Biochemist: The target is the hydrogenase expression/formation protein HypC from Sulfolobaceae: MEYDPYDIAHVGKIIEIQGEEARVDFNGIIRNVKISLVNAKVGDYVLVHAGYAIKVLNAEEVEEDLKNKLKSLLSD

The starting nanobody, numbered sequentially along its chain, is: EVQLQASGGGLVQAGGSLRLSCAASRSIFSVLLSGWYRQAPGKQRELVASILNNGNTIYPDSVKGRFAISRDNAENTVYLQMNSLKPEDTAVYYCNTIYDNLREFWGQGTQVTVSS

Predicted starting complex, target first:
């Protein structure tokens, strides 16, 4: 089964923080994201929903997200 | 595996109210977020409400003040209260849940039709 393009959450890497906002890198696409709901640092990976970082991910969670996306893509 | 069942749609006059339910087949304690989306014919699916595990809610401007998402953990159910409905709210409504292991599950849609 292909990865559903309606996936509502995106994983990105924080590359800069200014106050309660951060610049987040989504595989080369940089967006401003509100980080008021999490305690995050530059270099952290975050799950982003509706313009907010909602969870700071550890390495295992980032790896699991990648596995789920690959599994969905390869399910054909 | 998690099954989500959305219900509560129907036909309602403009200005009316509906309450949608999304019942989960397993506990929602480990849920990162639950959300409601809608899709009208020929349009992209759009977020109408989400509730995070900490209780914070997010709404787009088009429904803010009219729609309210809530959660009942004892019943493993997420609700969408829709008030002051407009014909523009006509769509198929879908619920989803993302668990803390980042797995995402979707319910089947429920039709909401608002007559003028």
């Amino acid at each position: 089964m292909e990865y559903d393009p309606y996936d509502i959450a995106h994983v990105g890497k924080i590359i800069e923080i200014q106050g309660e906002e951060a610049r987040v890198d989504f595989n080369g696409i940089i967006r401003n994201v509100k980080i008021s709901l999490v305690n995050a640092k530059v270099g952290d990976y975050v799950l982003v929903h509706a313009g907010y970082a909602i969870k700071v991910l550890n390495a295992e969670e980032v790896e699991e997200d990648l596995k789920n996306k690959l599994k969905s893509l390869l399910s054909d | 595996e998690v099954q989500l069942q959305a219900s509560g749609g129907g036909l309602v006059q403009a200005g009316g109210s509906l309450r949608l339910s999304c019942a989960a087949s397993r506990s929602i304690f480990s849920v990162l977020l639950s959300g409601w989306y809608r899709q009208a014919p020929g349009k992209q699916r759009e977020l109408v409400a989400s509730i995070l595990n900490n209780g914070n809610t997010i709404y787009p401007d088009s429904v803010k003040g009219r729609f309210a998402i809530s959660r009942d953990n004892a019943e493993n159910t997420v609700y969408l209260q829709m008030n002051s409905l407009k014909p523009e709210d006509t769509a198929v409504y879908y619920c989803n849940t993302i668990y803390d292991n980042l797995r995402e599950f979707w319910g089947q849609g429920t039709q909401v039709t608002v007559s003028s």

Structural biologist: Every structure and outcome here comes from a prediction model, and real binding may differ.

Biochemist: What does S50N do?

Structural biologist: The binder's Ser50, in CDR2, hydrogen-bonds to the target's His49 and rests against it. With asparagine, predicted affinity falls, and the starting design remains the incumbent. The model finds no reliable pose, perhaps because a longer side chain fits poorly so near His49.

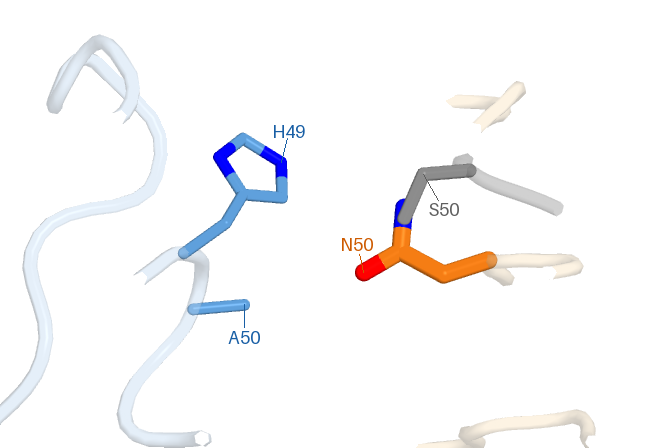
S50N beside the target's His49 and Ala50, with the old side chain gray, the new one orange and target residues blue. Throughout, dashed lines are the polar contacts of just the one model drawn; the discussion ignores those that don't recur across predictions.

Biochemist: And L33F+N96D?

Structural biologist: Leu33 in CDR1 lies against the target's His49, while Asn96 in CDR3 only grazes the target's Ile8. This candidate scores below the incumbent and has no dependable pose. Either extra bulk at 33 or a charge beside hydrophobic Ile8 could be responsible.

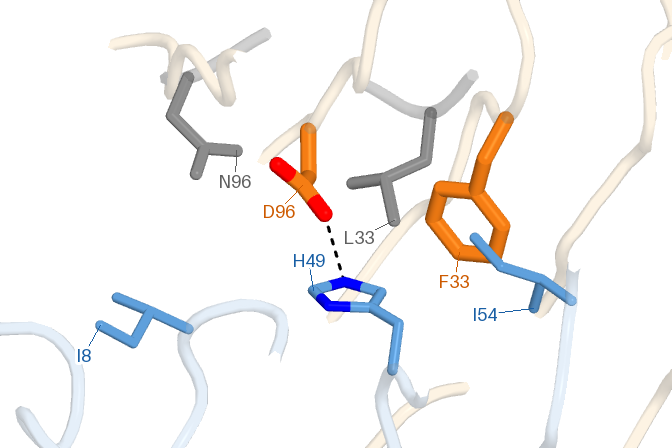
L33F+N96D with the target's Ile8, His49 and Ile54.

Biochemist: What about N56H?

Structural biologist: Asn56, in CDR2, just brushes the target's Leu37. Computed binding goes up, making this the new incumbent. His56 packs against the target's Leu37 and Tyr52, and the binder's Asp100 gains a salt bridge to the target's Lys55. The ring probably offers those hydrophobic side chains more surface than the amide does.

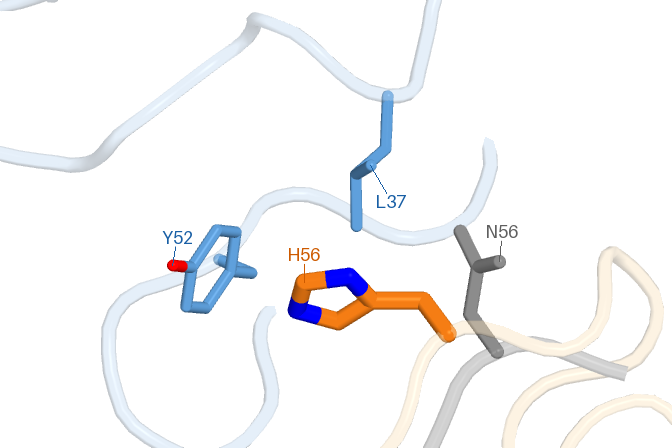
N56H near the target's Leu37 and Tyr52.

Biochemist: With His56 in place, how does L52Y fare?

Structural biologist: Leu52, also in CDR2, sits on the target's Ile54. The candidate is less likely to bind, by the model. The new tyrosine touches the target's Leu37 and Ile54 and hydrogen-bonds to its His49, as does the binder's Tyr37. However, Ser50 loses its hold on His49, and Leu33 leaves Ile54. The large ring may disturb its neighbours' fit.

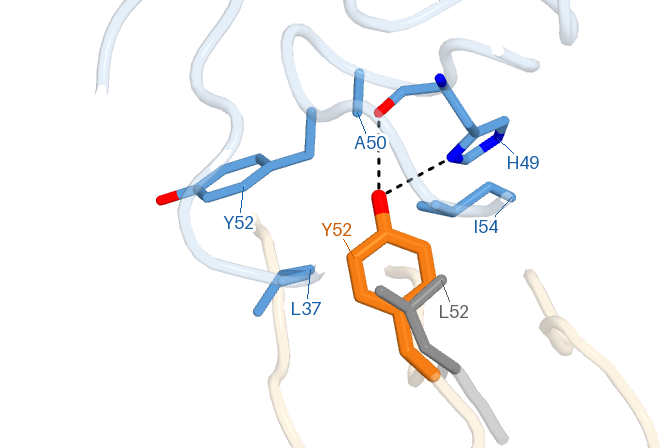
L52Y among the target's Leu37, His49, Ala50, Tyr52 and Ile54.

Biochemist: What happens with L33V?

Structural biologist: In the incumbent, Leu33 touches the target's Ile8, His49 and Ile54. Predicted affinity is essentially unchanged, so leucine stays. Valine keeps His49 and Ile54 but no longer reaches Ile8, suggesting that leucine's full length is unnecessary.

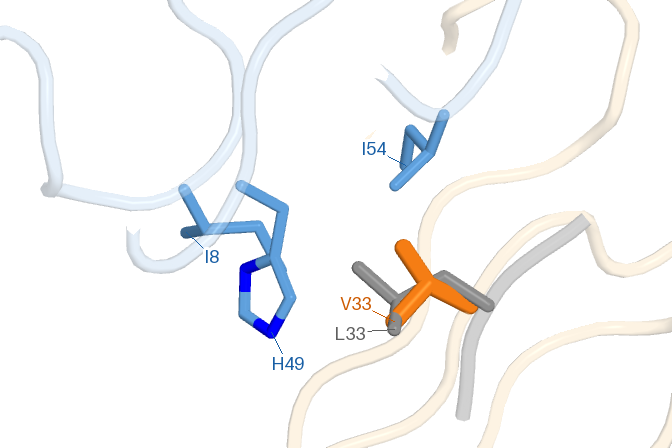
L33V with the target's Ile8, His49 and Ile54.

Biochemist: And N96F?

Structural biologist: Asn96 now rests against the target's Ile8. With phenylalanine the candidate scores above the incumbent and replaces it. Phe96 keeps that contact, and the binder's Glu104 joins it on Ile8, although Asp100 loses its salt bridge to the target's Lys55. A less polar side chain probably makes a better partner for isoleucine.

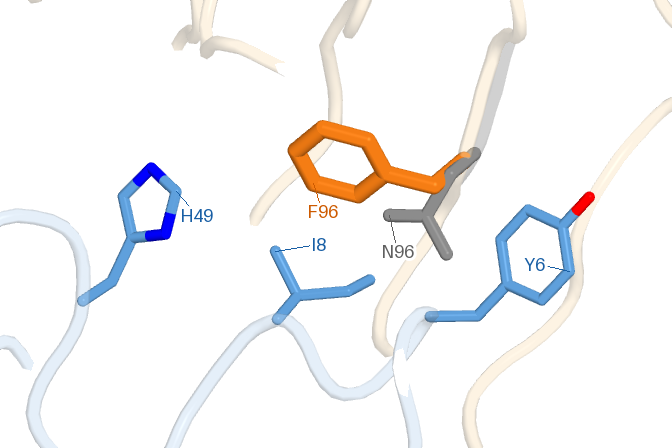
N96F near the target's Tyr6, Ile8 and His49.

Biochemist: What does F96T do at the same position?

Structural biologist: It replaces the ring lying on the target's Ile8. Computed binding holds about level, and Phe96 is retained. Threonine still touches Ile8. The binder's Leu33 trades the target's Ile54 for Ile8, and framework Arg45 stops packing against the target's Tyr6. An aromatic ring seems optional at 96.

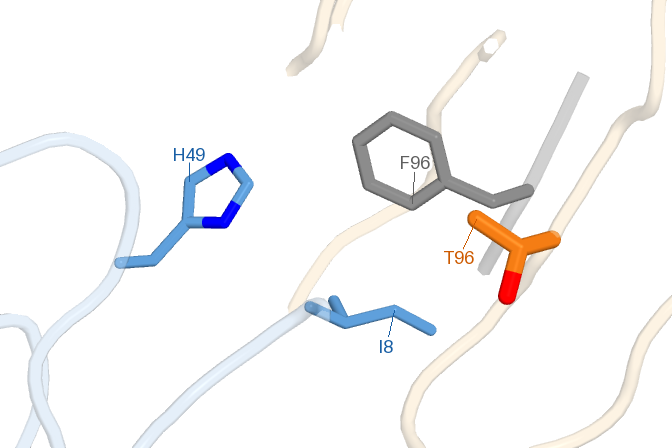
F96T with the target's Ile8 and His49.

Biochemist: How about L33Q+I98D?

Structural biologist: Leu33 contacts the target's His49 and Ile54, and Ile98 in CDR3 contacts the target's Ile8. Predicted affinity falls sharply, and the model cannot place the binder with confidence. Putting polar and charged groups against a largely hydrophobic surface is a plausible cause, though the two effects cannot be separated.

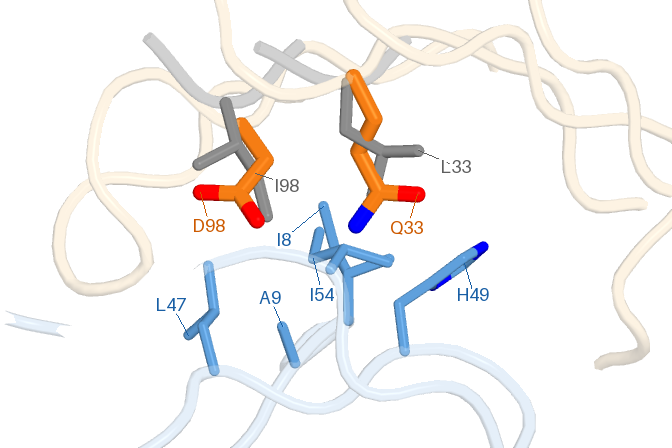
L33Q+I98D laid onto the earlier design's pose, with the target's Ile8, Ala9, Leu47, His49 and Ile54.

Biochemist: And L32Y+S50N?

Structural biologist: Leu32, in CDR1, leans on the target's Ile54 and Lys55, while Ser50 hydrogen-bonds to the target's His49. The pair scores far below the incumbent, with no trustworthy pose. S50N is already unfavourable alone in the starting design, so this says little about tyrosine at 32.

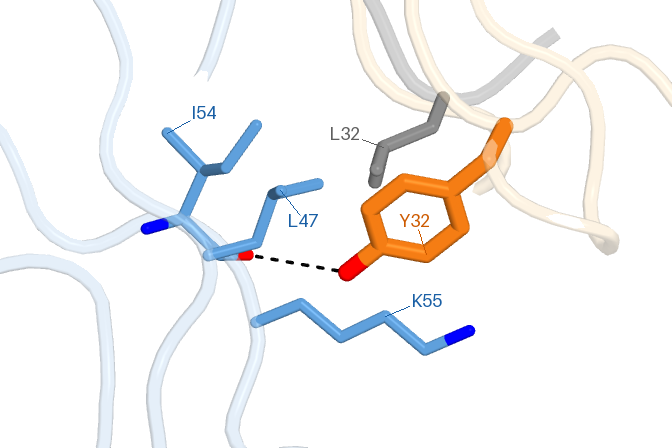
L32Y beside the target's Leu47, Ile54 and Lys55.

Biochemist: What about S50T?

Structural biologist: This adds a methyl group to the serine bonded to the target's His49. Computed binding goes down. Threonine preserves both the hydrogen bond and the packing, and Phe96 also reaches His49, while Arg45 loses its packing on the target's Tyr6. The contacts do not clearly explain the drop, but the site may have little spare room.

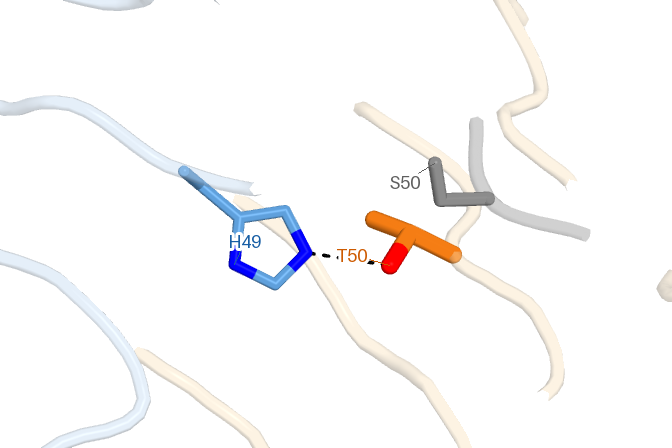
S50T next to the target's His49.

Biochemist: How does S50A+E104Q come out?

Structural biologist: Ser50 supplies the hydroxyl for the target's His49, and Glu104 in CDR3 lies against the target's Ile8. By the model, this candidate is much less likely to bind, and no convincing pose emerges. Alanine cannot make serine's side-chain hydrogen bond, which may matter, but removing the charge at 104 could contribute too.

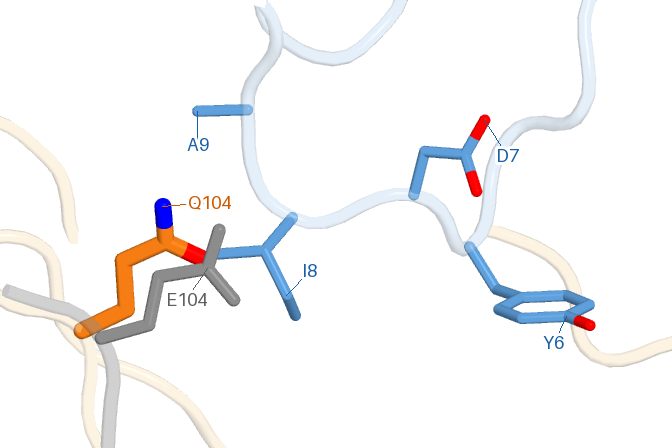
E104Q with the target's Tyr6, Asp7, Ile8 and Ala9.

Biochemist: And L32P+F96N?

Structural biologist: Leu32 spans the target's Ile54 and Lys55, and Phe96 covers the target's Ile8. Predicted affinity falls. Pro32 keeps only Lys55, while Asn96 still touches Ile8. The binder's Asp100 swaps a backbone hydrogen bond to Lys55 for a salt bridge, but comes near the target's like-charged Glu61, and the binder's Ile58 leaves the target's Tyr52. Undoing N96F probably costs something, and proline may reshape CDR1.

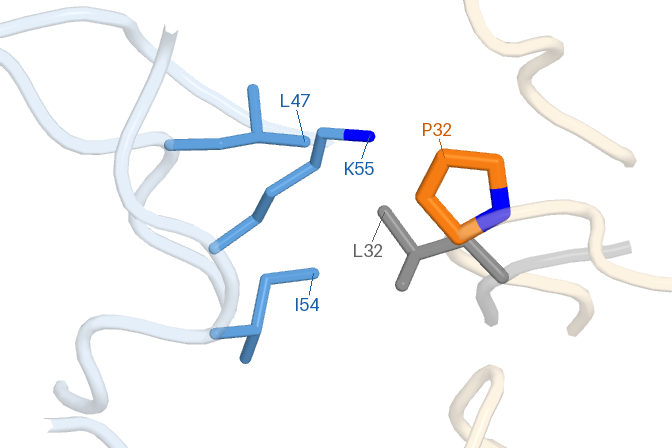
L32P near the target's Leu47, Ile54 and Lys55.

Biochemist: What does L52F do?

Structural biologist: Leu52 rests on the target's Ile54. With phenylalanine, the candidate scores below the incumbent. Yet the ring touches the target's Leu37, His49, Tyr52 and Ile54, and Phe96 gains His49, so lost contacts are no explanation. Since tyrosine also scores lower, an aromatic ring may simply be too bulky here.

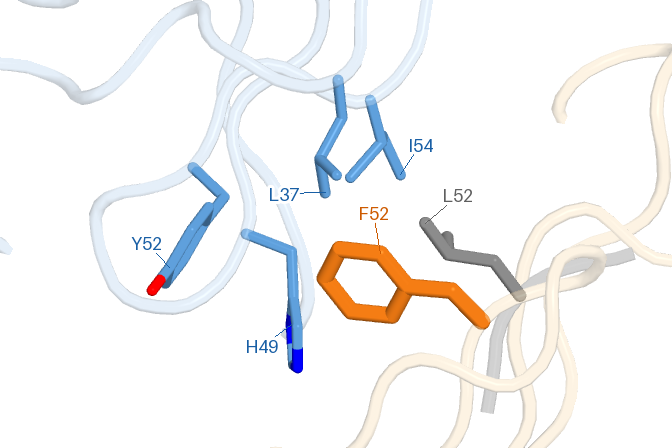
L52F among the target's Leu37, His49, Tyr52 and Ile54.

Biochemist: What about F96V?

Structural biologist: Again the substitution removes the ring from the target's Ile8. The candidate is about as likely to bind, by the model, so the incumbent stands. Valine maintains the contact and Leu33 gains Ile8, while Leu32 and Leu33 lose the target's Ile54 and Arg45 its packing on the target's Tyr6. As with threonine, a modest nonpolar surface appears sufficient.

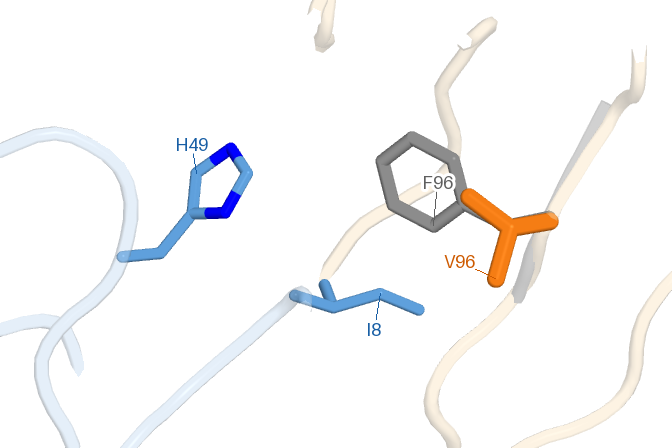
F96V with the target's Ile8 and His49.

Biochemist: And L33A+N53S?

Structural biologist: Leu33 packs against the target's His49 and Ile54, whereas Asn53 in CDR2 has no consistent contact with the target. Computed binding goes up, and both substitutions enter the incumbent. Ala33 only skims those two residues, and Ser53 makes no lasting contact either. His56 now packs against and hydrogen-bonds to the target's Tyr52, and Phe96 reaches His49 as the binder's Leu47 leaves it. Smaller side chains may let the loops settle differently, but neither substitution can be credited alone.

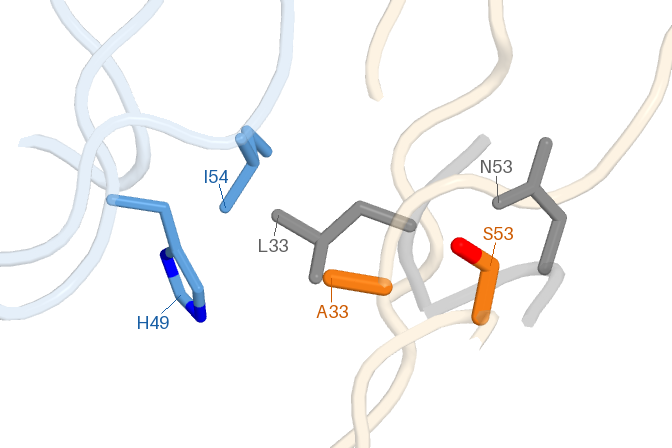
L33A+N53S with the target's His49 and Ile54.

Biochemist: On that background, what does I58M do?

Structural biologist: Ile58, in CDR2, sits against the target's Ala50 and Tyr52. Predicted affinity falls steeply. Methionine touches the same residues, but His56 loses both its bond and its packing with Tyr52, and framework Gln44 stops packing on the target's Tyr6. The compact, branched isoleucine may hold this region in a way that flexible methionine cannot.

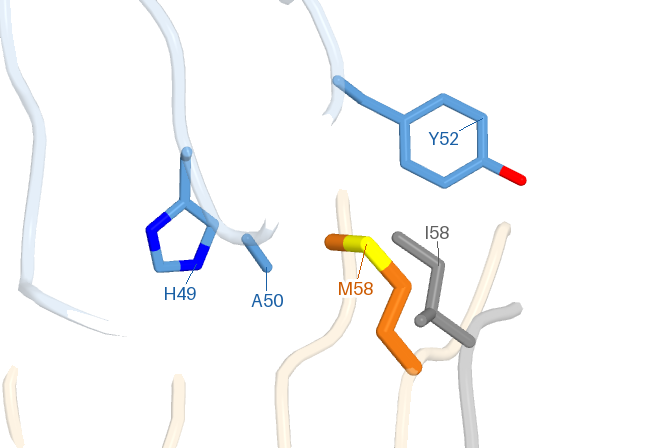
I58M beside the target's His49, Ala50 and Tyr52.

Biochemist: And I98F+D100E?

Structural biologist: Ile98 contacts the target's Ile8 and His49, and Asp100 has a backbone hydrogen bond with the target's Lys55. This candidate scores below the incumbent. Phe98 touches the target's Ile8, Ala9 and Leu47 but not His49. Glu100 keeps the backbone bond, while the binder's Leu102 loses Lys55. Either larger side chain might shift CDR3.

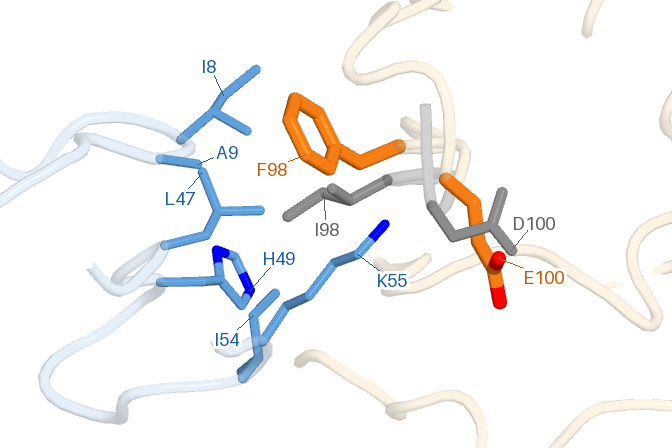
I98F+D100E with the target's Ile8, Ala9, Leu47, His49, Ile54 and Lys55.

Biochemist: Which design comes out best overall?

Structural biologist: The one carrying L33A+N53S+N56H+N96F. It scores far above the start, although its predicted interface is only moderately confident. Its sequence is: EVQLQASGGGLVQAGGSLRLSCAASRSIFSVLASGWYRQAPGKQRELVASILSNGHTIYPDSVKGRFAISRDNAENTVYLQMNSLKPEDTAVYYCFTIYDNLREFWGQGTQVTVSS

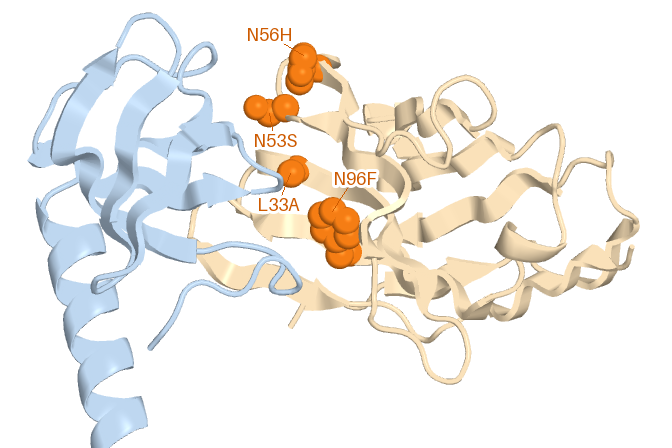
The whole final complex, with the target pale blue, the binder pale orange and side chains that differ from the start as orange spheres.

Biochemist: So what does this target want from a binder?

Structural biologist: The predictions favour a close, largely nonpolar fit with a few well-placed hydrogen bonds. The target's Ile8 is surrounded by the binder's Phe96, Ile98, Glu104 and Trp106. At 96, phenylalanine is preferred to asparagine, with valine and threonine doing about as well. The target's His49 is best served by serine at 50, and its Tyr52 by histidine at 56 alongside isoleucine at 58.

The binder's Leu32 and Leu52 cover the target's Ile54, and position 33 can be small. Asp100 and Leu102 meet the target's Lys55, with Leu102 extending to its Leu57 and Glu61. Framework Gln44 and Arg45 hydrogen-bond to the target's Tyr6, though neither is varied here.

The predictions argue against enlarging Ser50, aromatic rings at 52 and methionine at 58. Evidence from paired substitutions also suggests, less firmly, avoiding negative charge at 96 or 98, bulky or polar residues at 33, and proline at 32. Extra contacts alone do not ensure better predicted binding.